Biochemist: The target is a RidA family protein from Pseudomonadota: MAEIRRLQSNPRMSGAVVHNGVVSLSGQVAIDHRGGVVADQVREVLERIDLLLAEAGADKSRLLTANLYLADIASLGVLNAAWDRWVVPGCTPTRTTIQAVLASPDYAVEIAVTAALD

The starting nanobody, numbered sequentially along its chain, is: QLQLVESGGGLVQAGGSLRLSCTASGFVGRAGWFRQGPGKEREFVASISYFGGRTYYADSVKGRFTISRDNAKNTLYLQMNSLKSEDTAVYYCATIFFGDDDIYDERFYSYWGKGTRVTVSS

Backbone model:
């Protein structure tokens, strides 16, 4: 059986899990900009994804899937503006975006991704 | 693997000051300091978020210690002023990637340094 690598682990969860050439990230939320404006939270979330992918040996040109959760769907335009600048042209992942009640009212956005690891 | 190295410990007179540093070999999210005094369990001292906007301190050090970071240098600092004999301990830096809810529980910190000793003499 292929080994499972776990990164940024604690007793409750792992930040990233690598198995069979795929890295899966836990949903990322803003920490520094928690409770702040949506644009700042999106920017932080995307940066956190970049950092976790890099720790696993991947990057956003290798994205496979993305699940995006907004506390308020009216923020979709702000999310898309940041997202469109962030993704690598020609390397966009599959994407699902929905409105949801997040784990804290302070979170405006949560994003979970998978990526290929070669 | 992420490596954390503390420095700046030493012997200091009560009422004096020291500045501890913790240098990381790569990215750290939220980072913090713990300490373990003689005969005591390791305890939380302070933590700081990646961009520096959220800091937390143990009640015993509030107003005397200041945590800061320089992300360009991958370095975390602890400025310790008005030192007391009860501050004598080995000081450890550690990192936690996830949110603020578990910052006081050492089990949730993923990477740890080996520590630097601080001795406060009367």
């Amino acid at each position: 059986m292929a080994e499972i690598r776990r990164l940024q682990s604690n007793p409750r969860m792992s930040g990233a899990v690598v198995h069979n050439g795929v890295v899966s990230l836990s949903g990322q939320v803003a920490i520094d900009h928690r409770g702040g404006v949506v644009a700042d939270q999106v920017r932080e979330v995307l940066e956190r994804i970049d950092l976790l992918l890099a720790e696993a040996g991947a990057d956003k040109s290798r994205l496979l899937t993305a699940n995006l959760y907004l506390a308020d769907i009216a923020s979709l335009g702000v999310l898309n503006a940041a997202w469109d600048r962030w993704v690598v042209p020609g390397c966009t992942p599959t994407r699902t975006t929905i409105q949801a009640v997040l784990a804290s009212p302070d979170y405006a956005v949560e994003i979970a991704v998978t990526a290929a690891l070669d | 693997q992420l490596q954390l190295v503390e420095s700046g410990g030493g012997l200091v007179q009560a009422g004096g000051s020291l500045r501890l540093s913790c240098t990381a070999s790569g990215f750290v999210g939220r980072a913090g300091w713990f300490r373990q005094g003689p005969g005591k369990e390791r305890e939380f001292v302070a933590s700081i978020s990646y961009f520096g906007g959220r800091t937390y301190y143990a009640d015993s050090v509030k107003g005397r210690f200041t945590i800061s970071r320089d992300n360009a240098k991958n370095t975390l600092y602890l400025q310790m002023n008005s030192l007391k004999s009860e501050d004598t301990a080995v000081y450890y830096c550690a990192t936690i990637f996830f949110g603020d809810d578990d910052i006081y529980d050492e089990r949730f910190y993923s990477y740890w340094g080996k520590g630097t000793r601080v001795t406060v003499s009367s």

Structural biologist: Every structure and outcome we discuss is a computed prediction, not a measurement.

Biochemist: Is Y50→R + D105→N in the binder likely to strengthen binding?

Structural biologist: No, it is predicted to be about neutral. In CDR2, R50 keeps tyrosine's backbone hydrogen bond to target D32, adds a salt bridge to target E47 and touches target L51, without evident benefit. Position 105, in CDR3, has no steady contact either way. The starting sequence remains the template, our best design so far.

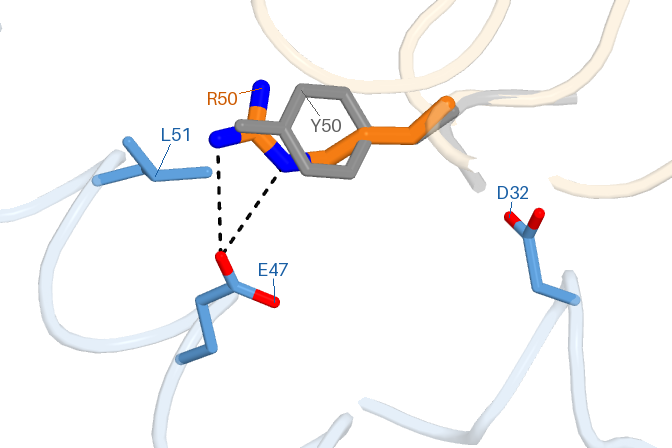
Y50→R, with the old side chain gray, the new one orange, and target D32, E47 and L51 blue. Only one of the repeated predictions is pictured each time, with dashes for its possible hydrogen bonds; some don't hold up in repeat predictions, and the text doesn't count them.

Biochemist: Quick check on F97→E + R107→M: gain, loss, or wash?

Structural biologist: A large predicted loss. In CDR3, F97 lies against target Q8, Q28, R48 and L52, while R107 only grazes target P11. The variant cannot be placed reliably, so its contacts are unknown. Burying a charge in place of the ring is the likelier cause, though neither edit is isolated.

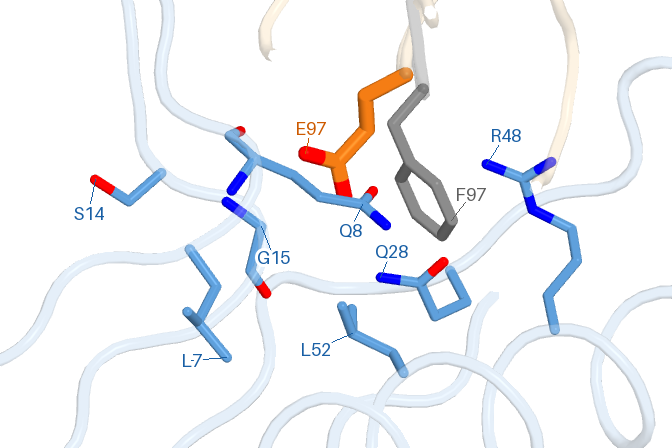
F97→E beside target Q8, Q28, R48 and L52.

Biochemist: Is the Y50→R + F98→E variant a stronger binder than the template?

Structural biologist: No, the two are modelled as roughly equivalent. F98 in CDR3 covers target M13, S14 and G15. Glutamate keeps M13 and adds a hydrogen bond to target S26 and a salt bridge to target R48, so polar bonds may offset the lost ring. Position 50 retains its backbone bond to target D32.

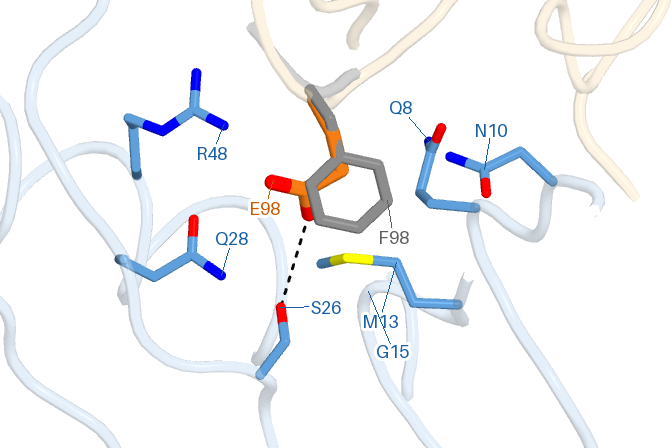
F98→E among target M13, G15, S26 and R48.

Biochemist: Would you label D101→K + D102→E a gain, a loss, or neutral?

Structural biologist: A predicted gain, and both CDR3 edits enter the template. E102 preserves the salt bridge to target R12, while K101 gives up aspartate's faint contact with target R34. Binder R30 and D100 gain salt bridges to target D32 and R34, respectively, although binder G52 and R54 each lose a hydrogen bond. The benefit may therefore be indirect.

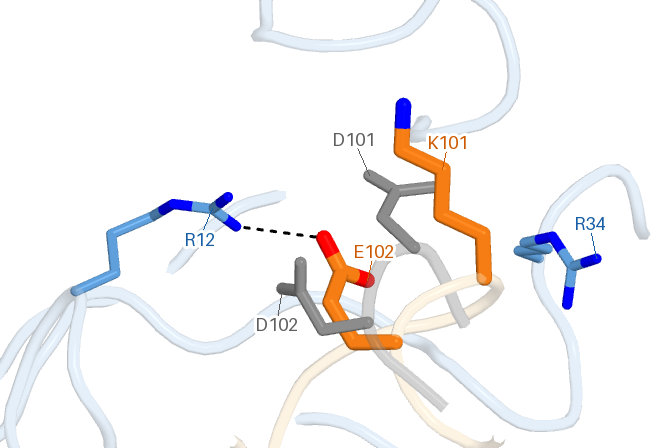
D101→K + D102→E with target R12 and R34.

Biochemist: Is F98→N + F108→W likely to strengthen binding?

Structural biologist: Yes, the prediction improves, and this becomes the template. N98 gives up target G15, keeps M13, and hydrogen-bonds to target S26 and R48, which plausibly suits a partly polar site. Further along CDR3, W108 covers the same target loop as phenylalanine did: N10, P11 and R12. Neither edit can claim the credit alone.

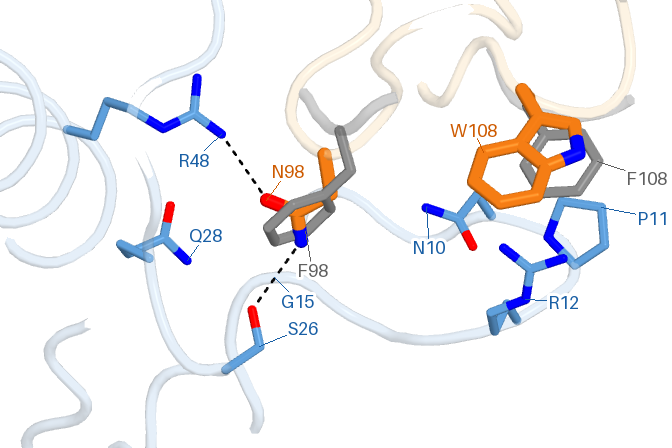
F98→N + F108→W with target N10, P11, R12, S26 and R48.

Biochemist: Y111→L next: gain, loss, or wash?

Structural biologist: A large computed loss. At the end of CDR3, Y111 rests against target Q8 and E55, hydrogen-bonding to the backbone of the first and to the second as well. Leucine holds no steady contact. It presumably lacks both the reach of the ring and the hydroxyl that this polar patch favors.

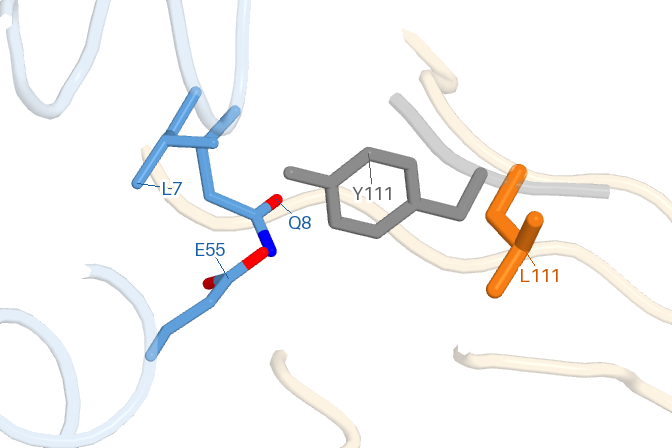
Y111→L near target L7, Q8 and E55.

Biochemist: Does R30→G + Y50→W bind more strongly than the template?

Structural biologist: No, it is predicted to be about equal. Glycine in CDR1 loses arginine's contact with target I31. W50 only skims target D32, where tyrosine makes a backbone bond and also reaches target L51. New contacts, such as binder V28 against target L52, may compensate.

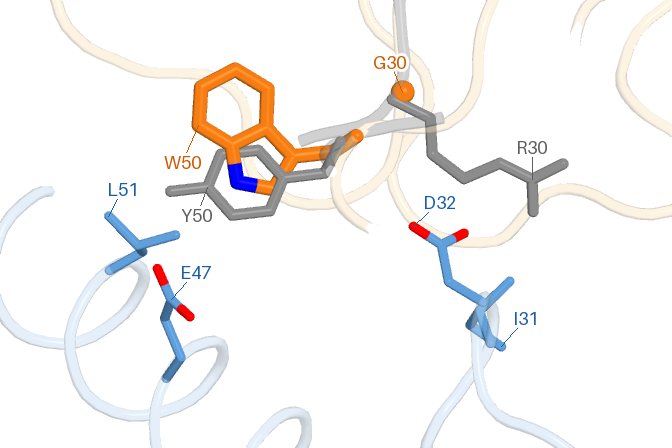
R30→G + Y50→W with target I31, D32, E47 and L51.

Biochemist: How would you label N98→Y + W108→L: gain, loss, or neutral?

Structural biologist: A predicted loss, and a large one. Y98 retains target M13 and S26 but drops the hydrogen bond to target R48. L108 reaches only target N10, leaving P11 and R12. Since position 98 accommodates a ring in earlier templates, I suspect the missing aromatic face at 108, but the edits come together.

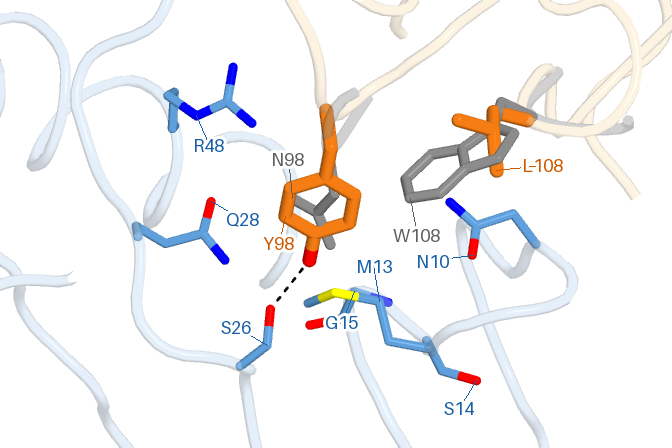
N98→Y + W108→L with target N10, M13, S26 and R48.

Biochemist: Is I103→A + W108→F likely to strengthen binding?

Structural biologist: No, it is expected to be neutral. Position 103 in CDR3 has no steady contact before or after, and F108 spans target N10, P11 and R12 as tryptophan does. Either ring seems sufficient, and the template keeps W108.

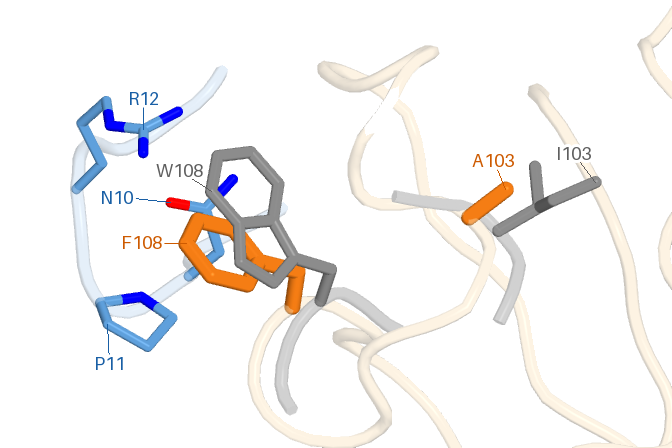
I103→A + W108→F with target N10, P11 and R12.

Biochemist: Quick check on N98→E + D105→N: gain, loss, or wash?

Structural biologist: A predicted loss. Asparagine's hydrogen bonds to target S26 and R48 give way to glancing contacts, and binder F97 loses its hold on R48 too. Position 105 still has no steady partner. E98 forms a salt bridge in the earlier variant but not here, so its fit apparently depends on the surrounding sequence.

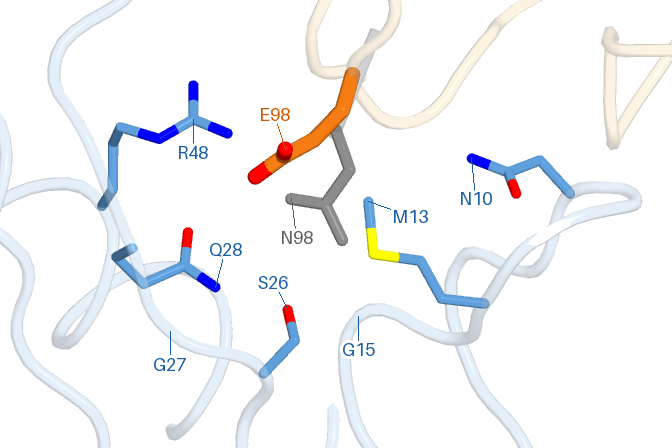
N98→E among target M13, S26, G27, Q28 and R48.

Biochemist: Is the G52→L variant a stronger binder than the template?

Structural biologist: Yes, it is modelled as stronger, and L52 is carried forward. Glycine at this CDR2 position has no steady contact, whereas leucine nestles against target D32 and H33 and makes a backbone hydrogen bond to D32. Binder Y50 loses its own bond to that residue. This single edit earns the credit, probably by covering unused surface.

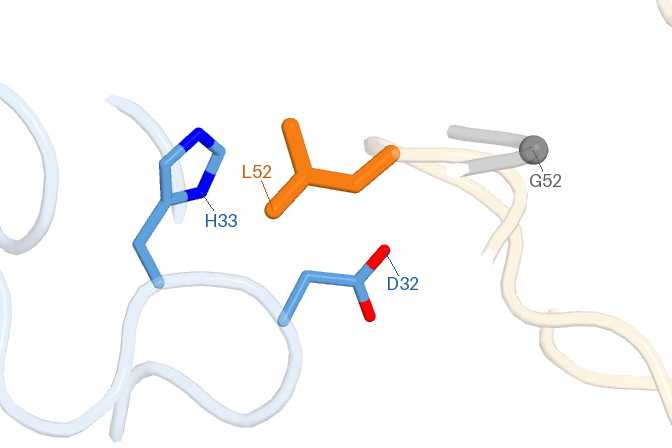
G52→L by target D32 and H33, with the old binder laid onto the new pose.

Biochemist: Label L52→Q + R107→A for me: gain, loss, or neutral?

Structural biologist: A computed loss. Q52 keeps leucine's contacts with target D32 and H33, while A107 only brushes target N10 and P11; in this template, R107 rests against that proline. Either the looser contact or a more polar residue at 52 could be responsible, and the contacts don't settle it.

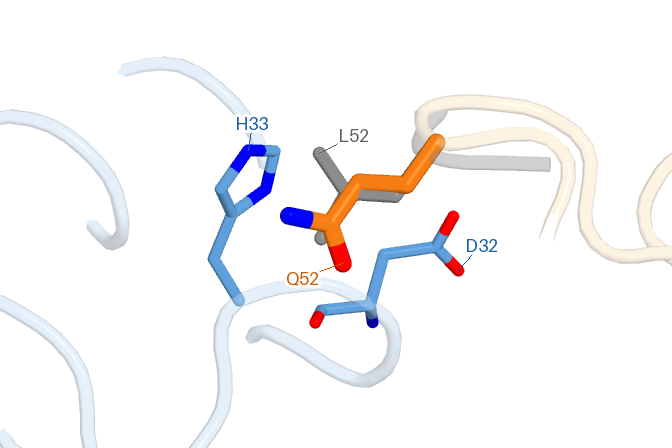
L52→Q beside target D32 and H33.

Biochemist: Is S110→L likely to strengthen binding?

Structural biologist: No, it is predicted to weaken it greatly. Serine in CDR3 sits against target Q8 and hydrogen-bonds to the backbone of target S9. Leucine touches target S9 and N10 without that bond, and binder N98 loses target M13 and S26. The extra bulk may displace the neighboring stretch of CDR3.

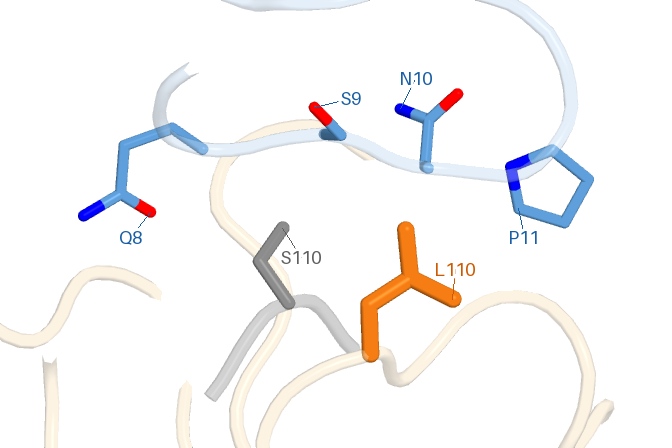
S110→L along target Q8, S9, N10 and P11.

Biochemist: And F51→R: gain, loss, or wash?

Structural biologist: A predicted loss. F51 in CDR2 lies across target D32 and the target's helix residues E44, E47 and R48. Arginine keeps D32, adds target H33 and forms a salt bridge with E47, but gives up the broad contact with the helix. A charge pair seems a poor exchange for that ring.

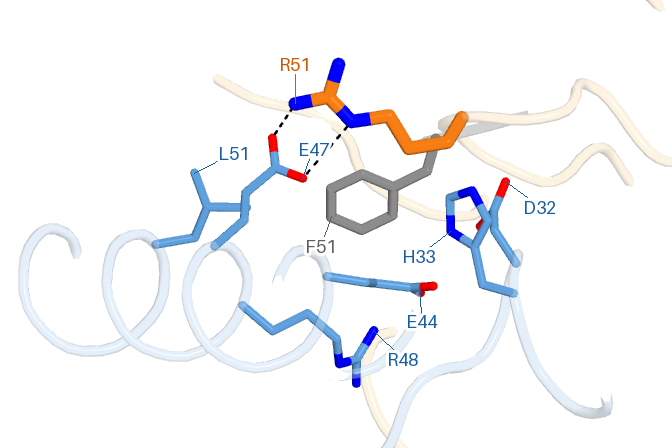
F51→R with target D32, H33, E44, E47 and R48.

Biochemist: Is L52→N + D100→Q a stronger binder than the template?

Structural biologist: No, it is modelled as weaker. N52 hydrogen-bonds to the backbone of target D32 but loses target H33. Q100, in CDR3, bonds to the backbone of target I31 and still touches target R34, but without aspartate's salt bridge. Reduced coverage and the missing charge could both matter.

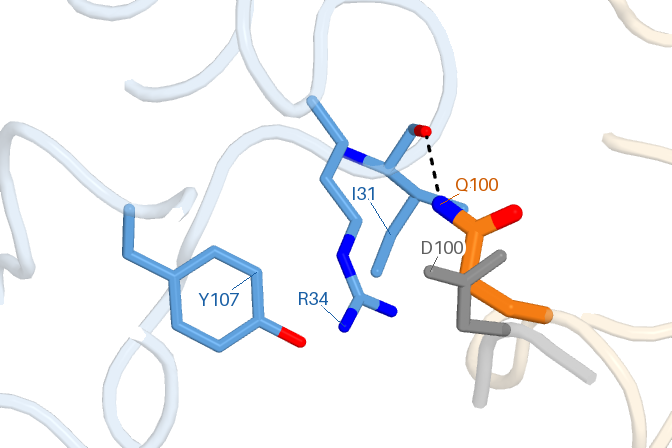
D100→Q near target I31 and R34.

Biochemist: What label does N98→M + K101→D get: gain, loss, or neutral?

Structural biologist: A predicted gain, and both edits are kept. M98 trades the hydrogen bonds to target S26 and R48 for a fit against target Q8, M13 and G15, plus a backbone bond to target N10. D101 forms a salt bridge with target R34, where lysine has no steady contact. Flexible hydrophobic packing and matched charge may each contribute.

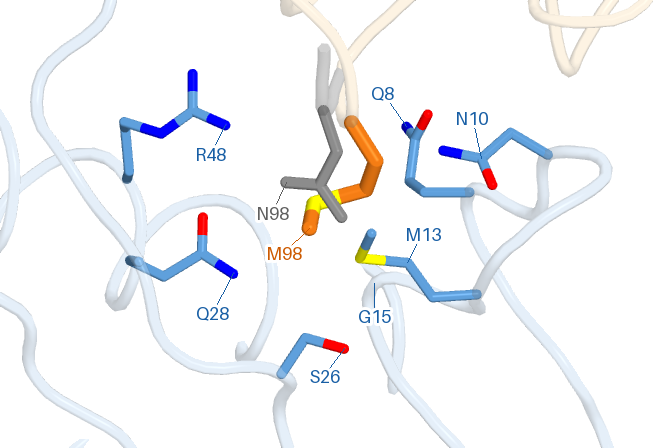
N98→M among target Q8, N10, M13, G15, S26 and R48.

Biochemist: Is F51→W + F97→T likely to strengthen binding?

Structural biologist: No, the prediction is far weaker. W51 keeps phenylalanine's contacts, adding target H33 and a hydrogen bond to target E47. T97 engages only target Q8, abandoning target R48, L51 and L52. That points to threonine being too small and polar for the site, though the edit is not isolated.

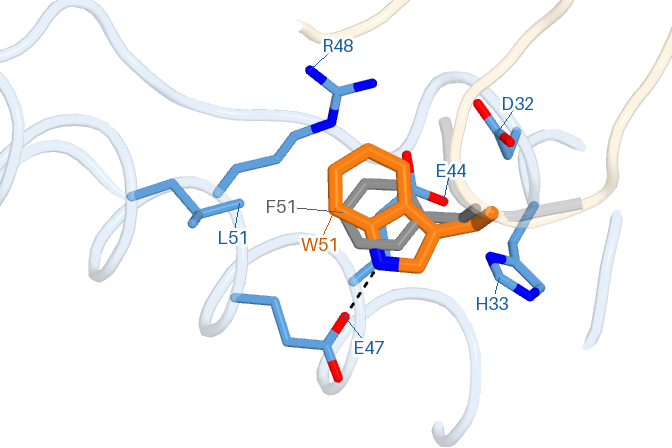
F51→W with target D32, H33, E44, E47 and R48.

Biochemist: Which design comes out best overall?

Structural biologist: The one carrying G52→L + F98→M + D102→E + F108→W, with position 101 back at its original aspartate. It is predicted to bind far better than the start, with a confidently modelled interface: QLQLVESGGGLVQAGGSLRLSCTASGFVGRAGWFRQGPGKEREFVASISYFLGRTYYADSVKGRFTISRDNAKNTLYLQMNSLKSEDTAVYYCATIFMGDDEIYDERWYSYWGKGTRVTVSS

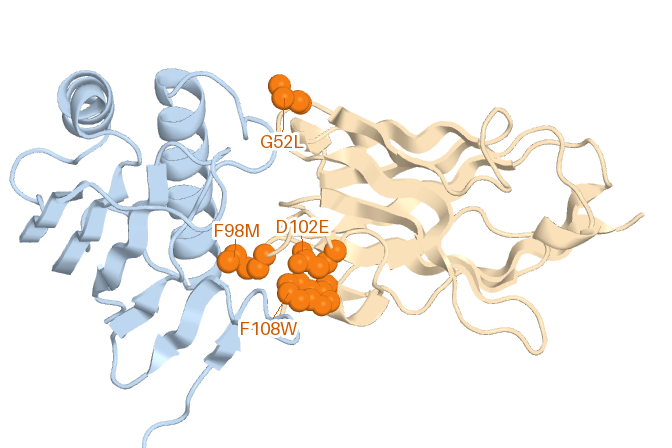
The final complex, with the target pale blue, the binder pale orange, and side chains that differ from the start as orange spheres.

Biochemist: So what does this target want from a binder?

Structural biologist: The predictions favor aromatic rings against the target's helix: binder F97 on target R48, L51 and L52, and binder F51 on target E44, E47 and R48. They also favor tryptophan or phenylalanine at binder 108 over target N10 to R12, and leucine at binder 52 against target D32 and H33. A small hydrogen-bonding serine at binder 110 suits the backbone of target S9, while binder Y111 links target Q8 and E55.

Acidic residues at binder 100 to 102 pair with target R34 and R12. Binder 98 accepts several chemistries depending on context, with methionine in the best design, and binder 30, 50 and 103 appear tolerant. The predictions argue against leucine at 110 or 111 and arginine at 51. With less certainty, because those edits come in pairs, they also discourage removing the rings at 97 and 108 or putting a polar amide at 52.